# A nanobody interface on a cupin domain

The nanobody covers a patch of β-strands and adjoining loops on the (S)-ureidoglycine aminohydrolase cupin domain-containing protein from Hyphomicrobiales. Hydrophobic and small polar side chains line these strands, with charged residues nearby. All structures and outcomes below come from computation, so they are plausible predictions that no experiment has checked.

Target sequence: MMPDLIDFDSATTEPTRSAPSQDRILAGDPRWRSWIHFAEGDMTGGEWESTPGRWTIAYDKWEFLRILSGRGVLRRDDGHAIALEPGTTAIIRPGFTGVWEVSETMRKHFLVRHREG

Starting nanobody: EVQLVESGGRLVRTGGSLRLSCAASGFISSVKTMGWFRQAPGKEREVVAAIFSFDDSTWHADFVKGRFTISRDNAKNTVYLQMNSLKPEDTAVYYCAAYSDEEVYLSIYYVKYWGQGTQVTVSS

Backbone model:
Amino acid sequence: MMPDLIDFDSATTEPTRSAPSQDRILAGDPRWRSWIHFAEGDMTGGEWESTPGRWTIAYDKWEFLRILSGRGVLRRDDGHAIALEPGTTAIIRPGFTGVWEVSETMRKHFLVRHREG
Amino acid sequence: EVQLVESGGRLVRTGGSLRLSCAASGFISSVKTMGWFRQAPGKEREVVAAIFSFDDSTWHADFVKGRFTISRDNAKNTVYLQMNSLKPEDTAVYYCAAYSDEEVYLSIYYVKYWGQGTQVTVSS
């Protein structure tokens, strides 16, 4: 039975591990952990962690995020950037291209919605 | 370039057990995460369980936790879904799925390879 309410703060999901593909890494050796609290059709939500590093991103999805801890920068290819720090809340839209930079191990809550192809 | 072939689906009674298998062949070095989806008549296809190539960690949807277990035999390039305590609402076509990229989202839209599906029917 799927729960009607998912409390991200009390969820007991075990993490999965990954990293950016090598061709996307610009600096460091970032390692990712993901706690996928739900995955339903075109929507996935959970918590994510990255150790320090810098890598390219190109989004084909919507993401709502809230930074829980850590420090970094989200930089668009045209140079516009926002600081990523505890409390930062943002939406990244399909078509965003740029760089995710992590200077202190970062955690976020996220909700993504994948576009149909 | 990758073929996924499911087997093991059949009719079982409520409370019964069933094990599904999915054998991968072809260019299997490109396969990363593998998993199981299911689709009941009139419903959208939904992810059931996944096993990640990075460290063989597993994920199970809440509606199957404690009842279903995904596992993998890397020597045979085969993933399994052990299904216990089956209920009528588990009736569906079960599809094997494979991702070819580092996937942390289990999105249906990122699945690169699908099997043809195997029917599981749970009678009351």
């Amino acid at each position: 039975m799927m729960p009607d309410l998912i409390d991200f703060d009390s969820a007991t999901t075990e993490p999965t591990r990954s990293a950016p593909s090598q061709d996307r890494i610009l600096a460091g050796d970032p390692r990712w952990r993901s706690w996928i609290h739900f995955a339903e059709g075109d929507m996935t939500g959970g918590e994510w962690e990255s150790t320090p590093g810098r890598w390219t991103i190109a989004y084909d999805k919507w993401e709502f995020l809230r930074i829980l801890s850590g420090r970094g920068v989200l930089r668009r290819d045209d140079g516009h950037a926002i600081a990523l720090e505890p409390g930062t809340t943002a939406i990244i839209r399909p078509g965003f291209t740029g760089v995710w930079e992590v200077s202190e191990t970062m955690r976020k809550h996220f909700l993504v919605r994948h576009r149909e192809g | 370039e990758v073929q996924l072939v499911e087997s093991g689906g059949r009719l079982v009674r409520t409370g019964g057990s069933l094990r599904l298998s999915c054998a991968a062949s072809g260019f299997i070095s490109s396969v990363k995460t593998m998993g199981w989806f299911r689709q009941a008549p009139g419903k959208e296809r939904e992810v059931v369980a996944a096993i990640f190539s990075f460290d063989d960690s597993t994920w199970h949807a809440d509606f199957v936790k404690g009842r279903f277990t995904i596992s993998r035999d890397n020597a045979k390039n085969t993933v399994y879904l052990q299904m216990n305590s089956l209920k009528p609402e588990d009736t569906a076509v079960y599809y094997c799925a494979a991702y070819s990229d580092e996937e942390v989202y289990l999105s249906i839209y990122y699945v690169k390879y699908w099997g043809q599906g195997t029917q599981v029917t749970v009678s009351s």

Numbering is sequential along each chain and follows no antibody scheme. Residues belong to the binder unless identified as the target's. Each trial mutates the template, the best design so far, and is compared with it.

## Trial 1. E102D and I108R

In CDR3, Glu102 only grazes target Ser18 and Ala19, as Ile108 does target Gly41. With E102D and I108R, the variant far outperforms the starting design in silico and becomes the template.

Asp102 brushes target Ser18, while Arg108 hydrogen-bonds to the backbone of target Gly41. Neighbouring Glu103 gains a salt bridge to target Arg24 and contact with target Trp32. Better anchoring of CDR3 may explain the gain, though neither mutation can be credited alone.

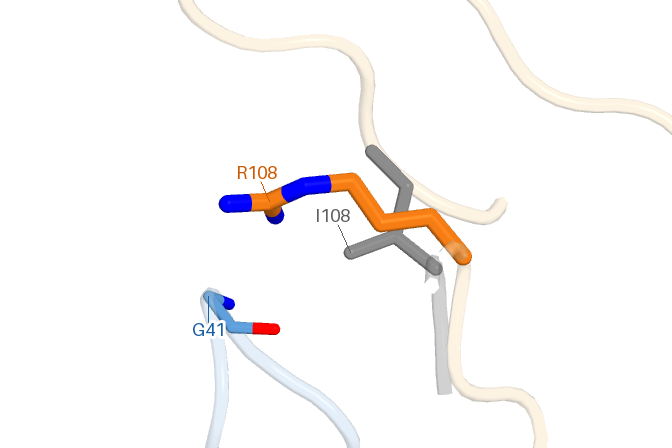
I108R beside target Gly41, with the old side chain gray, the new one orange and the target blue. Each close-up shows one of several predicted models, with close polar atoms joined by dashes; only those that persist from model to model count as bonds in the text.

## Trial 2. S57A and Y110E

Ser57 in CDR2 rests against target Thr16. Tyr110 in CDR3 touches target Asp60 and His114, hydrogen-bonding to the former. The predicted effect of S57A with Y110E is positive, and both are kept.

Ala57 still meets target Thr16, and Glu110 retains only target His114. Phe54 loses contact with target Arg31. These contacts do not explain the improvement.

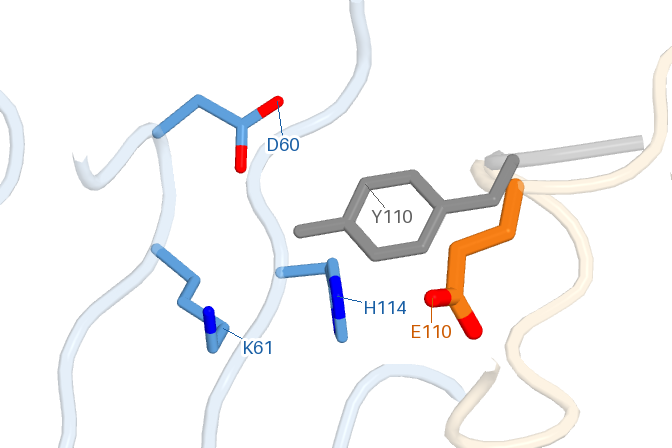
Y110E with target Asp60, Lys61 and His114.

## Trial 3. E103M and Y109N

Glu103 pairs with target Arg24 and touches target Trp32, while Tyr109 lies across target Asp42, His114, Arg115 and Glu116. Mutating them to methionine and asparagine reduces predicted binding, so the template stands.

The nanobody shifts. Met103 meets target Thr16 and forms a backbone hydrogen bond to target Ser18, while Asn109 bonds to the backbone of target Arg115. Framework Glu44 approaches the like-charged target Glu116. Losing a salt bridge and a broad aromatic contact probably outweighs the new bonds.

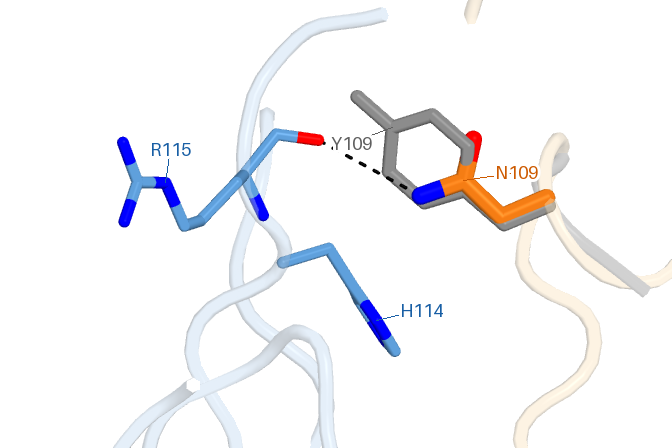
Y109N with target His114 and Arg115, the old binder laid onto the new pose.

## Trial 4. V31I and K112E

Neither Val31 in CDR1 nor Lys112 in CDR3 touches the target consistently. The variant with V31I and K112E scores above the template and replaces it.

The new residues also lack steady contacts, and Glu103 loses its salt bridge to target Arg24. The contacts offer no explanation, although an indirect effect on loop shape or overall charge is possible.

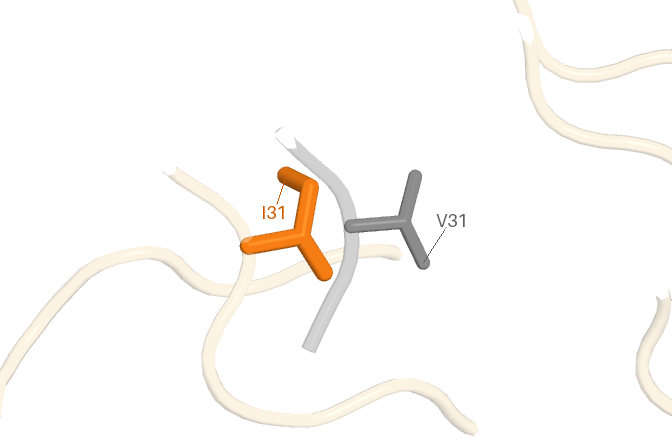
V31I, with no target residue close enough to be drawn.

## Trial 5. W59Y and S107Y

Trp59 in CDR2 lies on target Ile36 and Ala39 and hydrogen-bonds to the former's backbone. Ser107 in CDR3 touches target His114. When both become tyrosine, the predicted effect is strongly negative, and neither is kept.

Tyr59 adds target Phe38 and moves its hydrogen bond to the backbone of target Ala39, while Tyr107 adds target Gly41 and Asp42. However, Arg108 and Tyr109 lose those last two partners, and Asp62 nears the like-charged target Glu40. The ring at 107 may displace its neighbours, and the indole's original bond may also matter.

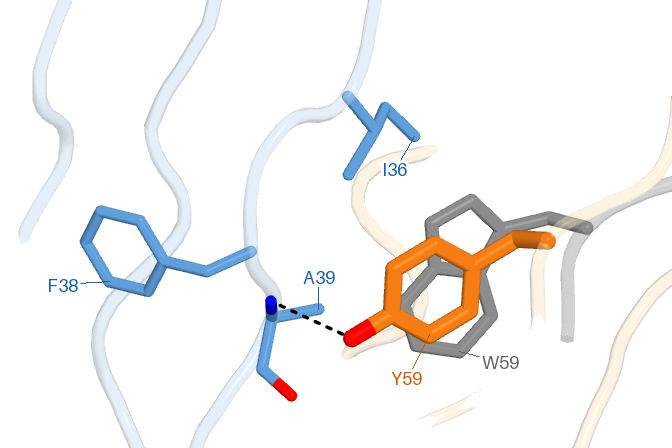
W59Y with target Ile36, Phe38 and Ala39.

## Trial 6. F54L and E110S

Phe54 in CDR2 covers target Arg17 and Ser18, and Glu110 touches target His114. F54L with E110S leaves predicted binding essentially unchanged, and the template stays.

Both replacements keep these partners. Asp55 gains hydrogen bonds to target Thr16 and Arg17, while Tyr105 loses one to target Thr44. Neither the ring at 54 nor the charge at 110 appears essential.

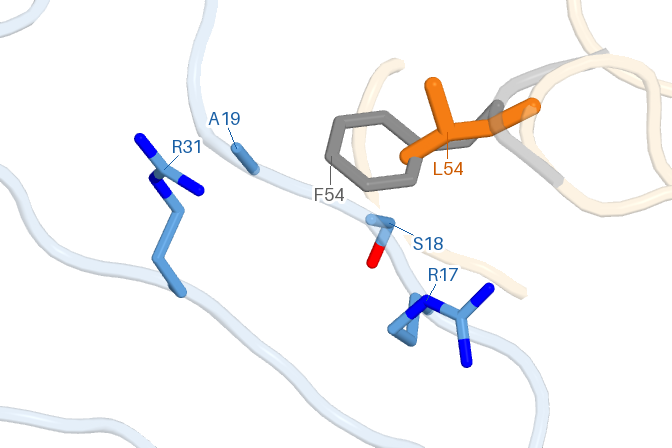
F54L with target Arg17, Ser18, Ala19 and Arg31.

## Trial 7. F52H and Y105S

Phe52 in CDR2 sits against target Thr16. Tyr105 in CDR3 nestles among target Thr44, Lys61, Phe110, Val112 and His114, its backbone hydrogen-bonded to the threonine. With F52H and Y105S, the variant scores far below the template and is dropped.

No reliable pose emerges, so new contacts cannot be assigned. Serine probably leaves the tyrosine's partly hydrophobic site unfilled, though the more polar His52 may contribute.

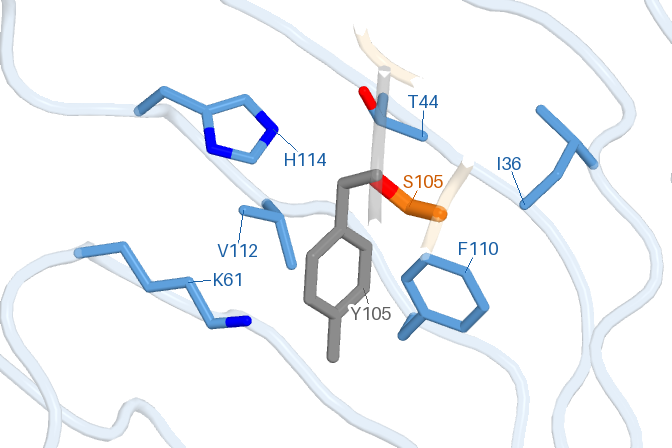
Y105S with target Ile36, Thr44, Lys61, Phe110, Val112 and His114.

## Trial 8. E103W and Y105D

E103W replaces the glutamate beside target Trp32, and Y105D the ring against target Phe110 and Val112. The pair underperforms heavily in silico and is discarded.

Again the nanobody cannot be placed with confidence. Burying a carboxylate among hydrophobic side chains is usually costly, and the bulk of Trp103 could add to the penalty.

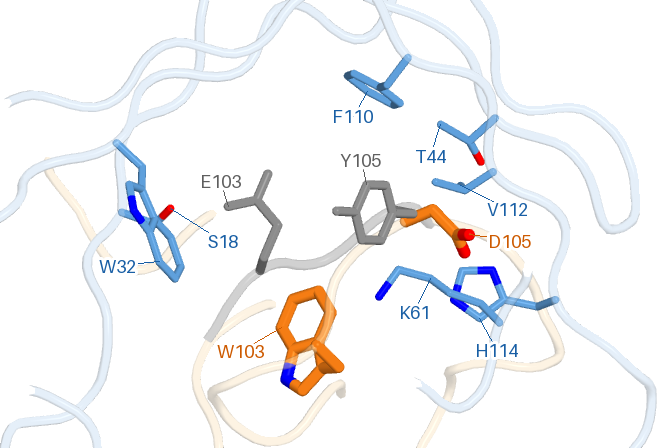
Y105D and E103W laid onto the earlier design's pose, with target Ser18, Trp32, Thr44, Lys61, Phe110, Val112 and His114.

## Trial 9. F52S and R108M

Phe52 contacts target Thr16, and Arg108 leans on target Gly41. Predicted binding is sharply reduced by F52S with R108M, so the template is retained.

Ser52 hydrogen-bonds to the backbone of target Arg17, but Met108 finds no lasting partner. Ala57 and Trp59 lose target Thr16 and Ala39 respectively, although Glu103 regains its salt bridge. The ring at 52 may help seat CDR2, but its loss cannot be separated from that of the arginine.

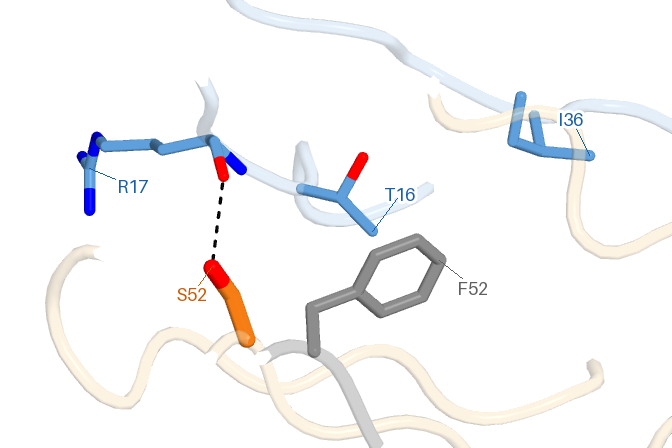
F52S with target Thr16, Arg17 and Ile36.

## Trial 10. F54L and Y105N

F54L alters the ring over target Arg17 and Ser18, and Y105N the one reaching target Lys61, Phe110 and Val112. This combination scores below the template and is set aside.

Leu54 keeps target Arg17. Asn105 touches only target Thr44 and His114, without the backbone hydrogen bond. Since F54L is tolerated in trial 6, lost packing at 105 is the likelier cause.

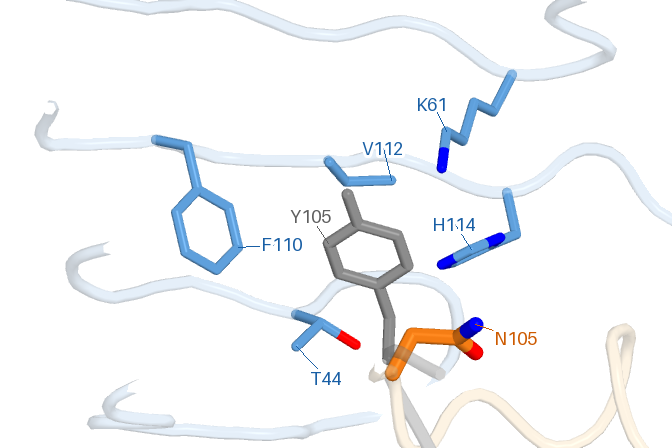
Y105N with target Thr44, Lys61, Phe110, Val112 and His114.

## Trial 11. F54R and E110A

Phe54, on target Arg17 and Ser18, becomes arginine, and Glu110, on target His114, becomes alanine. The predicted effect is roughly neutral, and neither mutation is adopted.

Both positions keep their partners, though Arg54 nears the like-charged target Arg31. Asp55 trades its salt bridge for hydrogen bonds to target Thr16 and Arg17, and Tyr105 loses its backbone bond. Gains and losses may cancel.

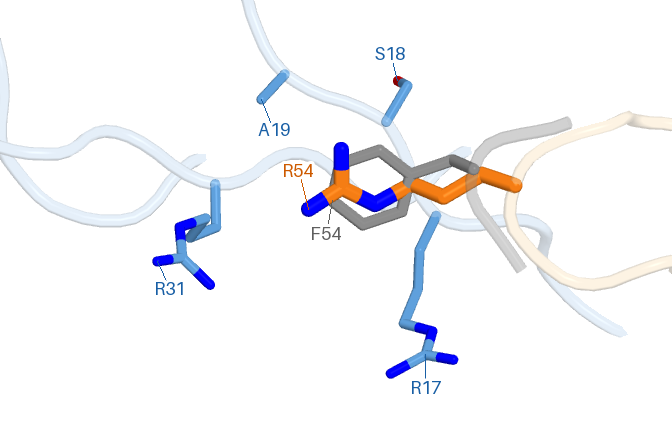
F54R with target Arg17, Ser18, Ala19 and Arg31.

## Trial 12. F54N and D55W

Phe54 and Asp55 both contact target Arg17, the aspartate through a salt bridge. With F54N and D55W, the design greatly underperforms the template in silico and is not kept.

Asn54 scarcely reaches target Arg17, and Trp55 makes no stable contact. This part of CDR2 seems to lose both packing and charge pairing, which a renewed hydrogen bond from Arg108 to target Gly41 does not offset.

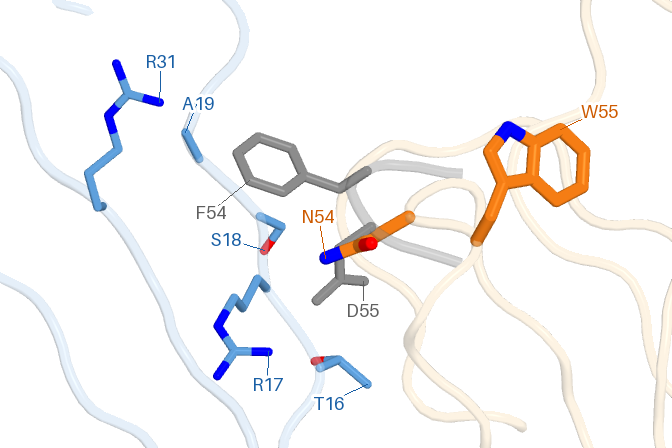
F54N and D55W with target Thr16, Arg17, Ser18, Ala19 and Arg31.

## Trial 13. D55T and R108Y

Asp55 pairs with target Arg17, while Arg108 rests on target Gly41. D55T with R108Y has a negative predicted effect, leaving the template in place.

Thr55 still touches target Arg17 but cannot form a salt bridge, and Tyr108 only skims target Gly41. Either loss could account for the decline.

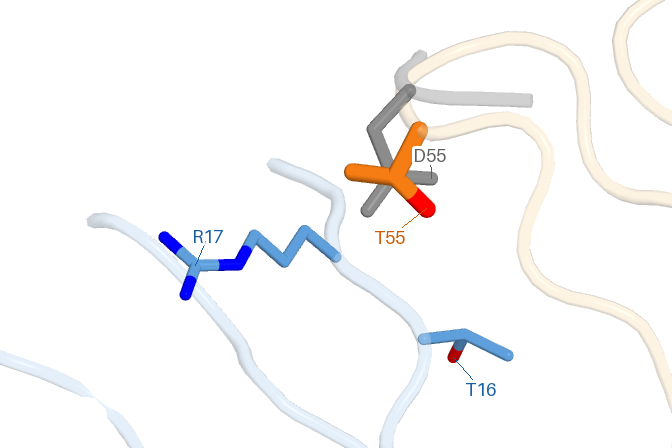
D55T with target Thr16 and Arg17.

## Trial 14. F54Y and R108K

F54Y adds a hydroxyl to the ring on target Arg17 and Ser18, and R108K exchanges the basic residue on target Gly41 for another. The variant scores about level with the template, which stays.

Tyr54 adds contact with target Ala19 and a hydrogen bond to target Arg31, whereas Lys108 hardly reaches target Gly41. The changes may offset each other, or each may matter little.

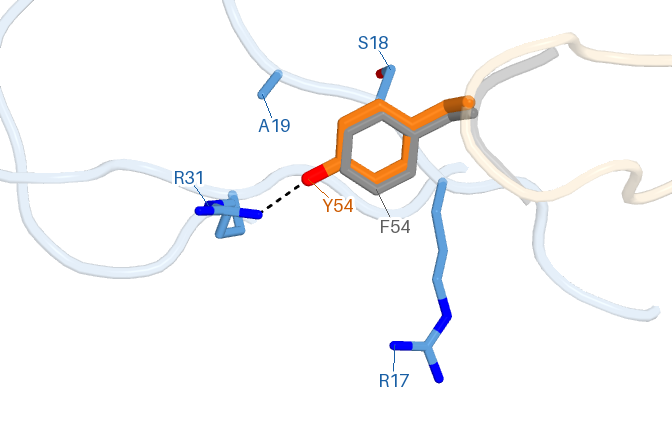
F54Y with target Arg17, Ser18, Ala19 and Arg31.

## Trial 15. A57G and Y105I

Ala57 meets target Thr16, and Tyr105 spans target Thr44, Lys61, Phe110, Val112 and His114. After A57G and Y105I, predicted binding is greatly reduced, and both are discarded.

Gly57 makes only marginal contact. Ile105 retains target Thr44 and Val112 without the backbone bond, and Asp55 loses its salt bridge. Hydrophobicity alone apparently cannot replace the ring's reach, though glycine may also loosen CDR2.

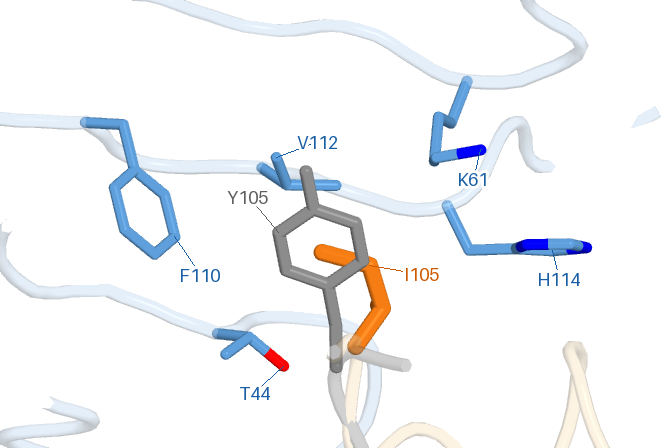
Y105I with target Thr44, Lys61, Phe110, Val112 and His114.

## Trial 16. F54H and E103W

Histidine replaces Phe54 on target Arg17 and Ser18, and tryptophan replaces Glu103 on target Trp32. The result scores far below the template and is dropped.

His54 keeps both partners, Trp103 spreads across target Trp32, Ser34 and Ile36, and Arg108 loses target Gly41. The contacts do not readily explain so large a fall. Trials 3 and 8 also remove Glu103 and underperform in silico, hinting that its charge or shape matters.

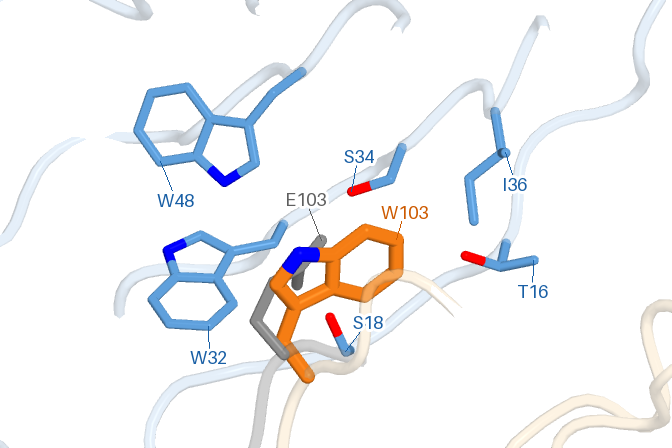
E103W with target Thr16, Ser18, Trp32, Ser34, Ile36 and Trp48.

## What the predictions favor

The best design is the variant from trial 4, which carries V31I, S57A, E102D, I108R, Y110E and K112E and far outperforms the start in silico.

Final sequence: EVQLVESGGRLVRTGGSLRLSCAASGFISSIKTMGWFRQAPGKEREVVAAIFSFDDATWHADFVKGRFTISRDNAKNTVYLQMNSLKPEDTAVYYCAAYSDDEVYLSRYEVEYWGQGTQVTVSS

In its confidently predicted interface, Asp102 touches target Pro20, hydrogen-bonds to target Ser21 and forms a salt bridge with target Arg24.

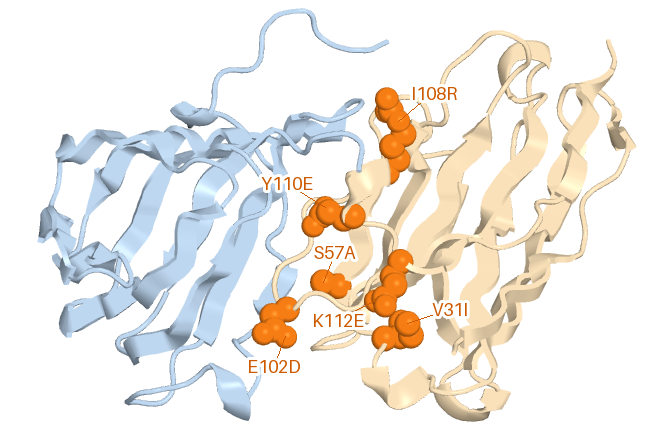
The final complex, with the target pale blue, the binder pale orange and side chains that differ from the start as orange spheres.

Because mutations come in pairs, preferences at single positions remain inferences. The predictions most consistently favor tyrosine at 105, reaching target Phe110 and Val112. They also favor acidic residues at 55 and 102, facing target Arg17 and Arg24, with glutamate at 103 and a basic residue at 108 near target Gly41. The aromatic Phe52, Trp59 and Tyr109 appear to suit the surfaces around target Thr16, Ile36 and His114 respectively.

Position 54 seems to accept phenylalanine, leucine, arginine or tyrosine, and position 110 glutamate, serine or alanine. The predictions argue against smaller, non-aromatic residues at 105, removing the acids at 55 and 103, or adding bulk at 107, even when a replacement makes new contacts.